User: The target is the cytotoxic translational repressor of a toxin-antitoxin stability system from Verrucomicrobiota.

Target sequence: MFQLTFSDQSMKALNGLDQLDQLAMMDAFAHLTAESLKNLDGSRLGTVSQKGQRMYRLRAKDYRIYFEVTGSILFARYILAPHSLKDFLVRSHLPLNEDFLEEEEPSFWNYLESLRKE

Starting nanobody, numbered sequentially: QVQLQESGGGLVQPGGSLRLSCAASGSISPNAVVGWYRQAPGKQRELVAAISSSGLTFYADSVKGRFTISRDNAKNTVYLQMNSLKPEDTAVYYCTAFDVVQAALYWGQGTQVTVSS

The predicted pose of the binder on its target:
């Protein structure tokens, strides 16, 4: 099991959750193991990357958690709120199928980085 | 740090009842979501029941009507009452707490429940 740590952006997102979303977040983290990271469950767990940098992406209901792992420590760098992925895709005139974001997509990576300033 | 300790597991005949307890030894926010997971040999962990800080409950379809989760915040303890137990309920049961304020997920050591004649 991982020790969880959170960026400022992720902490703020967590503190804004309602009770059903807290449950969904708990369930999503509860299923993460070293084995699940090796055998990516494409429906719940994937990756995003740019220029040799990579993060895992975890789905919890309509939330997306972007995180890094070092040893037994999981660092949740970004938590993307419900509908935000869809709004980004629509605003950017991109396909609504998020699977292509596992390929390198600089505009999405830049969008994630912009969340840190908030 | 917070430690979760399960108790109340054991061997029971089909149709029987058990009550699991999960006691926390440390500061858990009264706002934490507490859940019970179970894992049978060779299967993935599954959420069985959960209870929010306001008393909102969730149950897996396989246990609805048979299991009841409750919490006693004064004792820092969560209970899982398991009635009408079936062989398919056989698993290790884990208590889990997700403290959103502390940004922490805690796990107990697990307690074995075996339903067999």
């Amino acid at each position: 099991m991982f020790q969880l740590t959170f960026s400022d952006q992720s902490m703020k997102a967590l503190n804004g959750l309602d009770q059903l979303d807290q449950l969904a977040m708990m369930d999503a983290f509860a299923h993460l193991t070293a084995e699940s990271l090796k055998n990516l469950d494409g429906s719940r767990l994937g990756t995003v990357s740019q220029k040799g940098q990579r993060m895992y992406r975890l789905r919890a209901k309509d939330y997306r958690i972007y995180f890094e792992v070092t040893g037994s420590i999981l660092f949740a760098r970004y938590i993307l709120a419900p509908h935000s992925l869809k709004d980004f895709l629509v605003r950017s005139h991109l396909p609504l199928n998020e699977d292509f974001l596992e390929e390198e997509e600089p505009s999405f990576w830049n969008y994630l980085e912009s969340l840190r300033k908030e | 740090q917070v430690q979760l300790q399960e108790s109340g597991g054991g061997l029971v005949q089909p149709g029987g009842s058990l009550r699991l307890s999960c006691a926390a030894s440390g500061s858990i926010s009264p706002n934490a979501v507490v859940g019970w997971y179970r894992q049978a040999p060779g299967k993935q962990r599954e959420l069985v029941a959960a209870i929010s800080s306001s008393g909102l409950t969730f149950y897996a379809d396989s246990v609805k009507g048979r299991f009841t989760i409750s919490r006693d915040n004064a004792k820092n303890t969560v209970y899982l009452q398991m009635n009408s137990l079936k062989p398919e309920d056989t698993a290790v049961y884990y208590c889990t707490a997700f403290d959103v304020v502390q940004a922490a997920l805690y796990w107990g050591q697990g307690t074995q429940v075996t339903v067999s004649s």

Advisor: All structures and binding effects here are model predictions, with no experiment behind them.

User: What does p.Leu56Gln/p.Phe98Arg do to the nanobody?

Advisor: It scores far below the starting design, our reference, and cannot be placed reliably. In the reference, CDR2's Leu56 meets target Leu20, and CDR3's Phe98 lies against target Met25, Met26 and Phe29. Polar replacements probably suit these greasy partners badly.

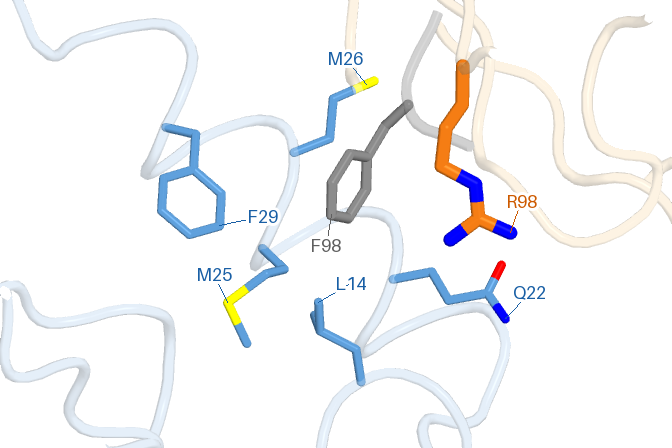
Mutation p.Phe98Arg, overlaid on the reference pose near target Met25, Met26 and Phe29, with the old side chain gray, the new orange and target residues blue. These views use one predicted model apiece and draw its polar contacts as dashes; the description keeps to bonds found in a majority of the models.

User: And p.Leu105Ile, in CDR3?

Advisor: This is a much poorer predicted binder, with an uncertain pose. Leu105 rests against target Leu4 and Phe29. Isoleucine is equally greasy but branches nearer the backbone, so shape may matter here.

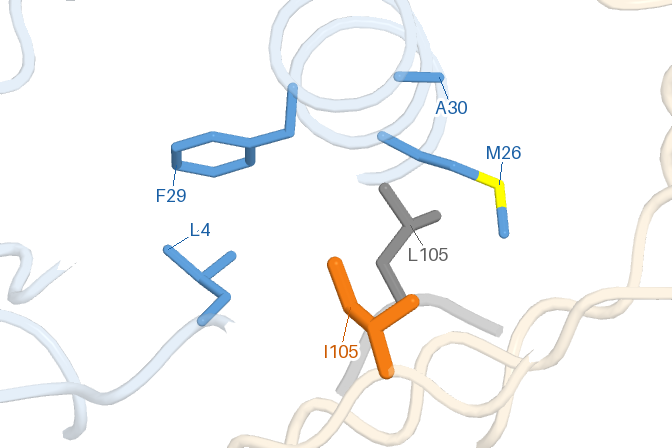
Mutation p.Leu105Ile beside target Leu4 and Phe29.

User: What about p.Ala50Arg/p.Ser54Gly, in CDR2?

Advisor: The pair is predicted to be very harmful, and no dependable pose emerges. Ala50 only grazes target Leu23 and Met26, where a long, charged arginine may not fit. Glycine also removes the hydroxyl through which Ser54 hydrogen-bonds to target Gln19.

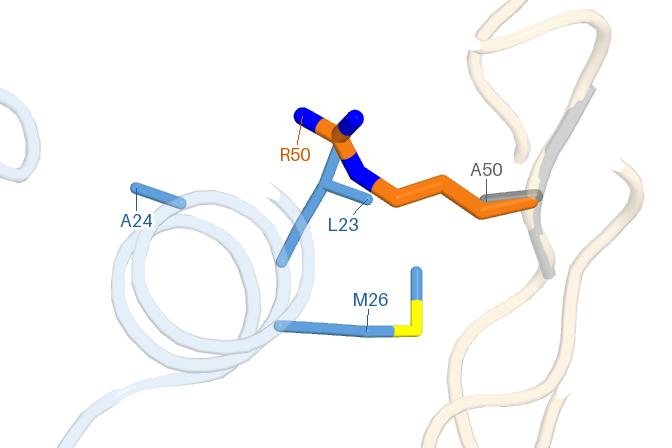
Mutation p.Ala50Arg, overlaid on the reference pose near target Leu23 and Met26.

User: How does p.Phe98Leu/p.Val100Tyr fare?

Advisor: It scores below the reference, and its placement is doubtful. Leucine shrinks the side chain facing target Met26 and Phe29, while tyrosine enlarges CDR3's contact with target Leu14 and Gln22. Neither effect can be judged separately.

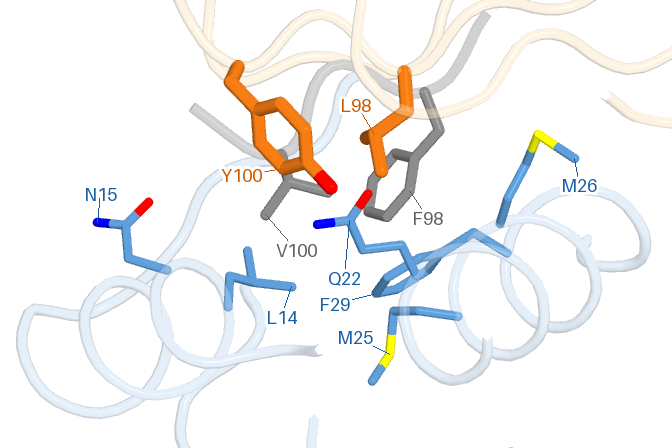
Mutations p.Phe98Leu/p.Val100Tyr, overlaid on the reference pose near target Leu14, Gln22, Met26 and Phe29.

User: And p.Asn31Ser/p.Leu56Phe?

Advisor: This mutant is predicted to be harmless, scoring about level, so the reference stays. CDR1 position 31 skims target Gln22 either way. Phe56 keeps target Leu20 and adds Gln19, and framework Leu47 gains target Leu23, without evident benefit.

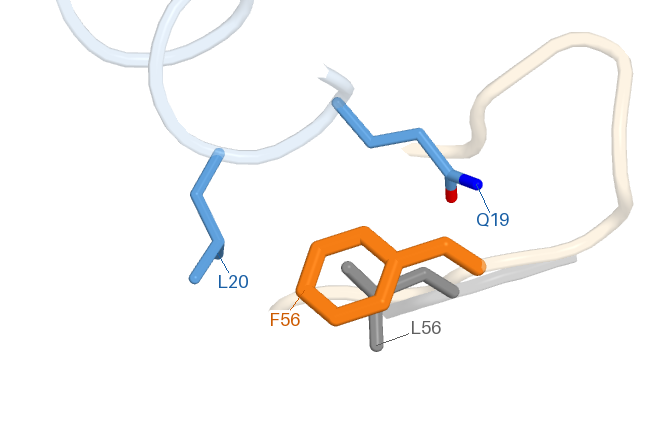
Mutation p.Leu56Phe beside target Gln19 and Leu20.

User: What happens with p.Val33Asp/p.Ser52Thr?

Advisor: The prediction hardly moves, and the reference stands. In CDR1, Asp33 keeps target Gln22 and trades Met26 for Leu23. In CDR2, Thr52 preserves serine's hydrogen bond to target Gln19 and also reaches Leu23, which the binder's Phe58 loses. Gains and losses may cancel.

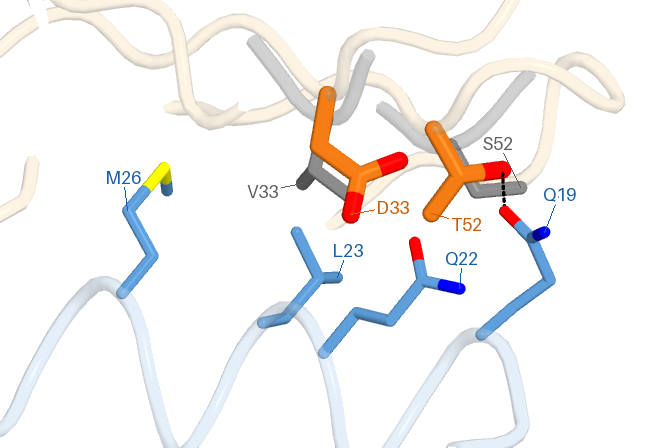
Mutations p.Val33Asp/p.Ser52Thr among target Gln19, Gln22, Leu23 and Met26.

User: And p.Phe58Ser/p.Val100Gly?

Advisor: That scores far below the reference, without a trustworthy pose. CDR2's Phe58 covers target Leu23, and Val100 meets target Leu14 and Gln22. Trimming both probably sacrifices too much nonpolar contact.

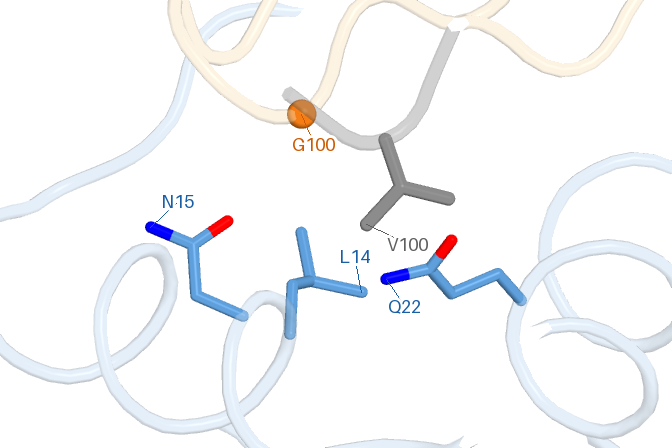
Mutation p.Val100Gly near target Leu14 and Gln22.

User: What does p.Phe98Asn do alone?

Advisor: It gives a far poorer predicted binder whose position is unresolved. A small polar amide replaces the ring against target Met25, Met26 and Phe29, suggesting that this site needs a hydrophobic side chain.

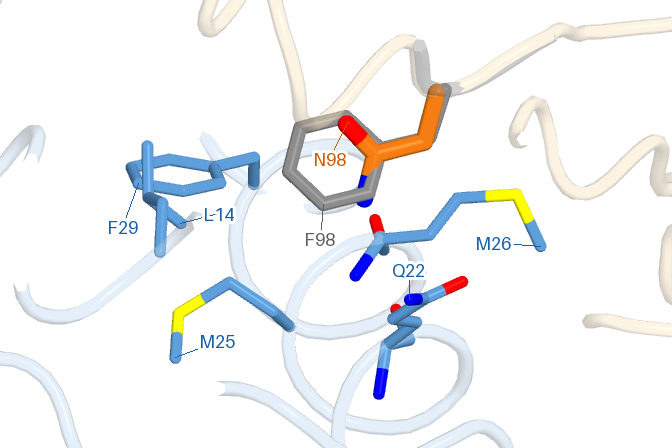
Mutation p.Phe98Asn, overlaid on the reference pose near target Met25, Met26 and Phe29.

User: And p.Ser52Tyr?

Advisor: This is predicted to be helpful and becomes the reference. Serine hydrogen-bonds to target Gln19; tyrosine bonds to that residue's backbone while lying against it, so its longer reach may help. Framework Tyr37 and Leu47 gain target Met26 and Leu23, respectively. Meanwhile Val33 loosens from target Gln22 and Met26, and Leu56 from target Leu20.

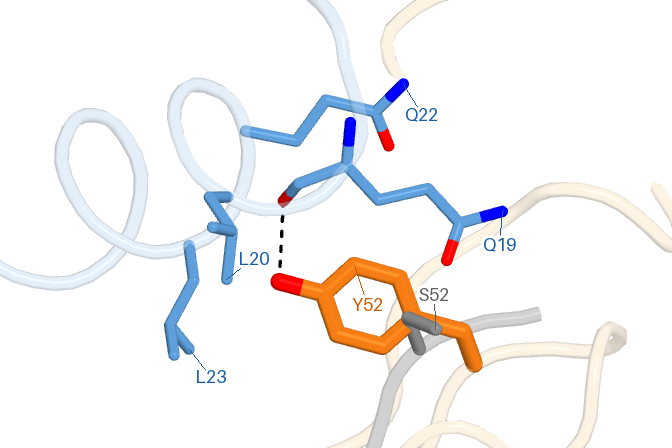
Mutation p.Ser52Tyr beside target Gln19, Gln22 and Leu23.

User: How about p.Phe58Tyr/p.Val100Tyr?

Advisor: It scores below the new reference. Position 58 still meets target Leu23, and position 100 still meets target Leu14 and Gln22, so the contacts do not explain the drop.

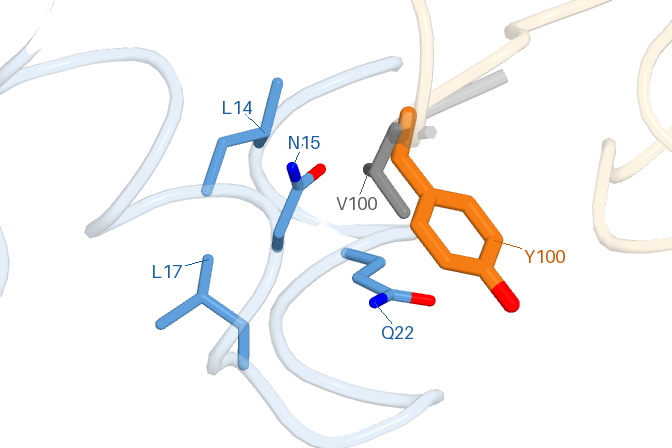
Mutation p.Val100Tyr near target Leu14 and Gln22.

User: And p.Leu56Trp/p.Leu105Phe?

Advisor: Together they are predicted to be harmful. Trp56 spreads over target Gln19, Leu20 and Leu23, where leucine only brushes Gln19, but Phe105 leaves target Leu4 for Met26 and Ala30. Val100 and Ala103 lose target Gln22 and Met11, respectively, and Ser54 loses its hydrogen bond. A disturbed CDR3 may outweigh the added contact.

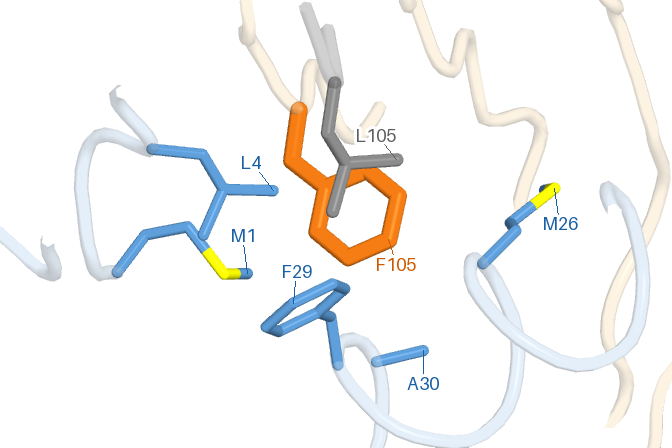
Mutation p.Leu105Phe among target Leu4, Met26 and Ala30.

User: What comes of p.Val33Arg/p.Val100Tyr?

Advisor: The mutant falls far below the reference and has no convincing placement. Val33 lightly touches target Gln22, Leu23 and Met26, while Val100 meets target Leu14 and Gln22. Enlarging both could crowd that region.

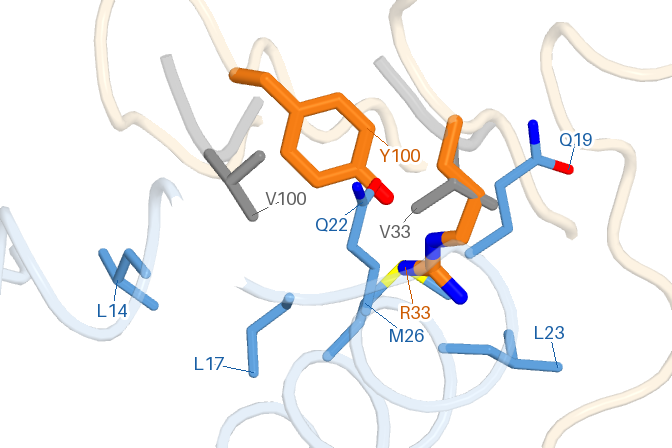
Mutations p.Val33Arg/p.Val100Tyr, overlaid on the reference pose near target Leu14, Gln22, Leu23 and Met26.

User: And p.Tyr52Gly/p.Leu56Gly?

Advisor: This is a poorer predicted binder. Gly52 retains only a faint touch on target Gln19, without tyrosine's hydrogen bond. Gly56 bonds to Gln19 through its backbone, and Val33 regains target Gln22 and Met26, but these apparently cannot replace the ring. Framework Arg45 also loses target Met1.

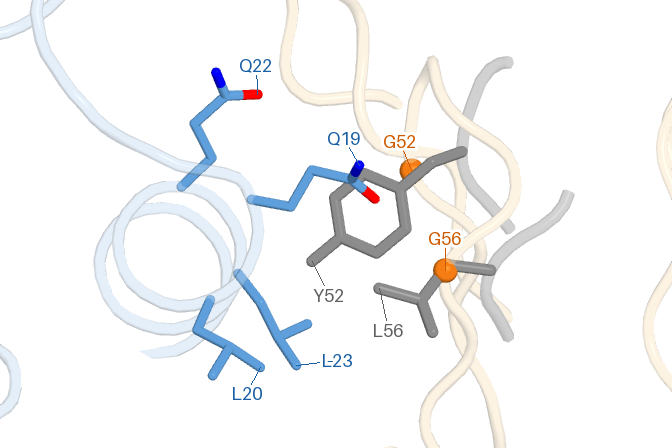
Mutations p.Tyr52Gly/p.Leu56Gly near target Gln19 and Leu20.

User: What about p.Leu56Trp/p.Phe98Leu?

Advisor: It scores above the reference and replaces it. Trp56 again covers target Gln19, Leu20 and Leu23. Leu98 keeps target Gln22 and Met26 but exchanges Met25 and Phe29 for Phe6 and Leu14, perhaps fitting better between strand and helices. Tyr37 gains a hydrogen bond to target Asp27's backbone, while Ser54 loses its bond to target Gln19. Each mutation also appears in an earlier, lower-scoring pair, so context seems to matter.

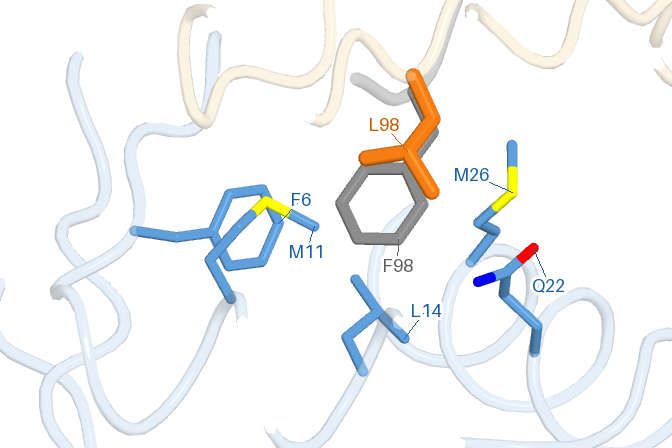
Mutation p.Phe98Leu near target Phe6, Leu14 and Met26, with the previous binder overlaid on the new pose.

User: And p.Tyr52Pro/p.Ala103Thr?

Advisor: The predicted harm is large, and the pose is unreliable. Proline cannot supply Tyr52's hydrogen bonds to target Gln19 and Gln22. CDR3's Ala103 pairs backbone to backbone with target Phe6 and touches Met11, where a branched threonine may be cramped.

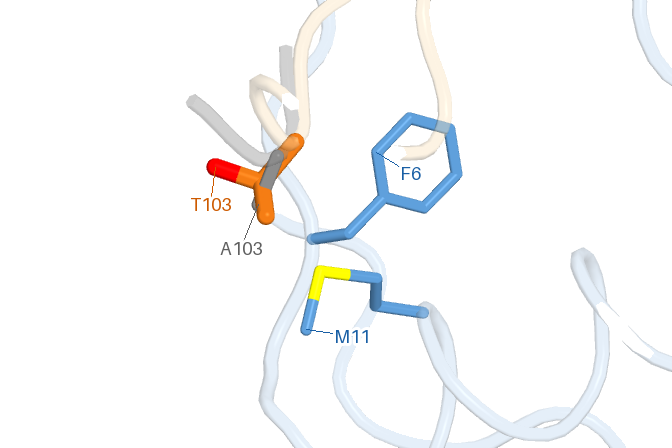
Mutation p.Ala103Thr beside target Phe6 and Met11.

User: How does p.Val100Leu/p.Leu105Asn compare?

Advisor: It scores below the reference. Leu100 trades target Met11 for Leu14 and makes a backbone hydrogen bond to target Asn15. Asn105 stays paired with target Leu4 but loses Phe6 and Phe29, a plausible cost of turning polar. Tyr37's bond to target Asp27's backbone also disappears.

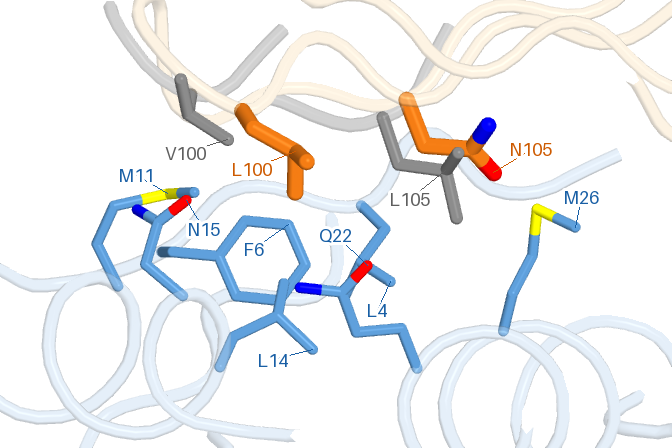
Mutations p.Val100Leu/p.Leu105Asn near target Leu4, Phe6, Leu14 and Asn15.

User: And p.Ala50Pro/p.Val100Tyr?

Advisor: This is a better predicted binder and becomes the reference. Pro50 keeps alanine's contact with target Leu23, though Tyr52 loses its own. Tyr100 retains valine's contacts with target Met11 and Asn15 and reaches Gln22, adding a hydrogen bond. Earlier Tyr100 mutants score below their references, so it may need these surroundings, or proline may supply the gain.

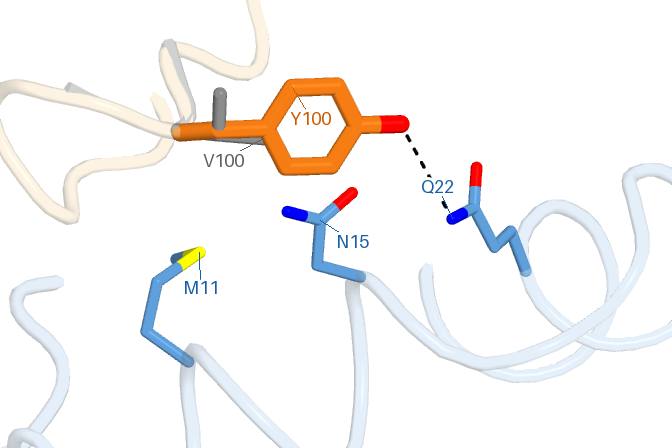
Mutation p.Val100Tyr beside target Met11, Asn15 and Gln22.

User: Which design is best overall, and what does this target want?

Advisor: The best carries p.Ala50Pro/p.Ser52Tyr/p.Leu56Trp/p.Phe98Leu/p.Val100Tyr. It scores far above the start, with a confidently predicted interface.

Final sequence: QVQLQESGGGLVQPGGSLRLSCAASGSISPNAVVGWYRQAPGKQRELVAPIYSSGWTFYADSVKGRFTISRDNAKNTVYLQMNSLKPEDTAVYYCTALDYVQAALYWGQGTQVTVSS

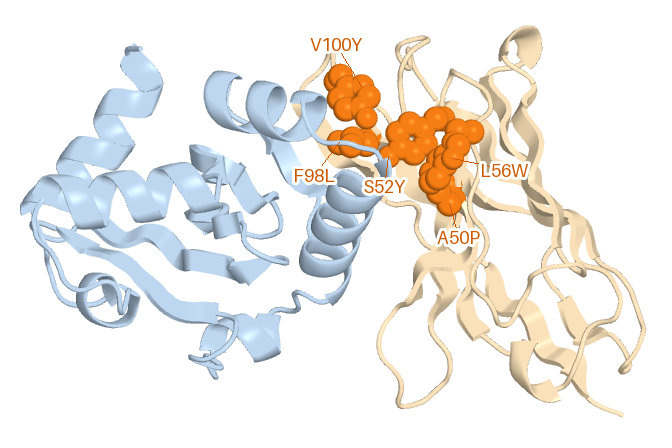
The final complex, with the target pale blue, the binder pale orange and side chains differing from the start as orange spheres.

The predictions favor a CDR3 that pairs with the target's strand, through the backbones of a small Ala103 at target Phe6 and Leu105 at target Leu4. They favor hydrophobic leucines at binder positions 98 and 105, which between them cover target Leu4, Phe6, Leu14, Met26 and Phe29. In this setting, Tyr100 spans target Met11, Asn15 and Gln22.

Along the target's helical stretch from Gln19 to Leu23, they favor aromatic CDR2 side chains: Tyr52 for hydrogen bonds, Trp56 and Phe58 for nonpolar cover, with compact Pro50 alongside. The framework contributes too, with Tyr37, Arg45 and Trp107 hydrogen-bonding to target Asp27, His31 and Gln3, respectively.

The clearest things to avoid are a polar residue at binder position 98 and isoleucine at 105. With less certainty, since they come in paired mutations, the predictions also disfavor arginine at 33 or 50, asparagine or phenylalanine at 105, threonine at 103, and removing the rings at 52 or 58.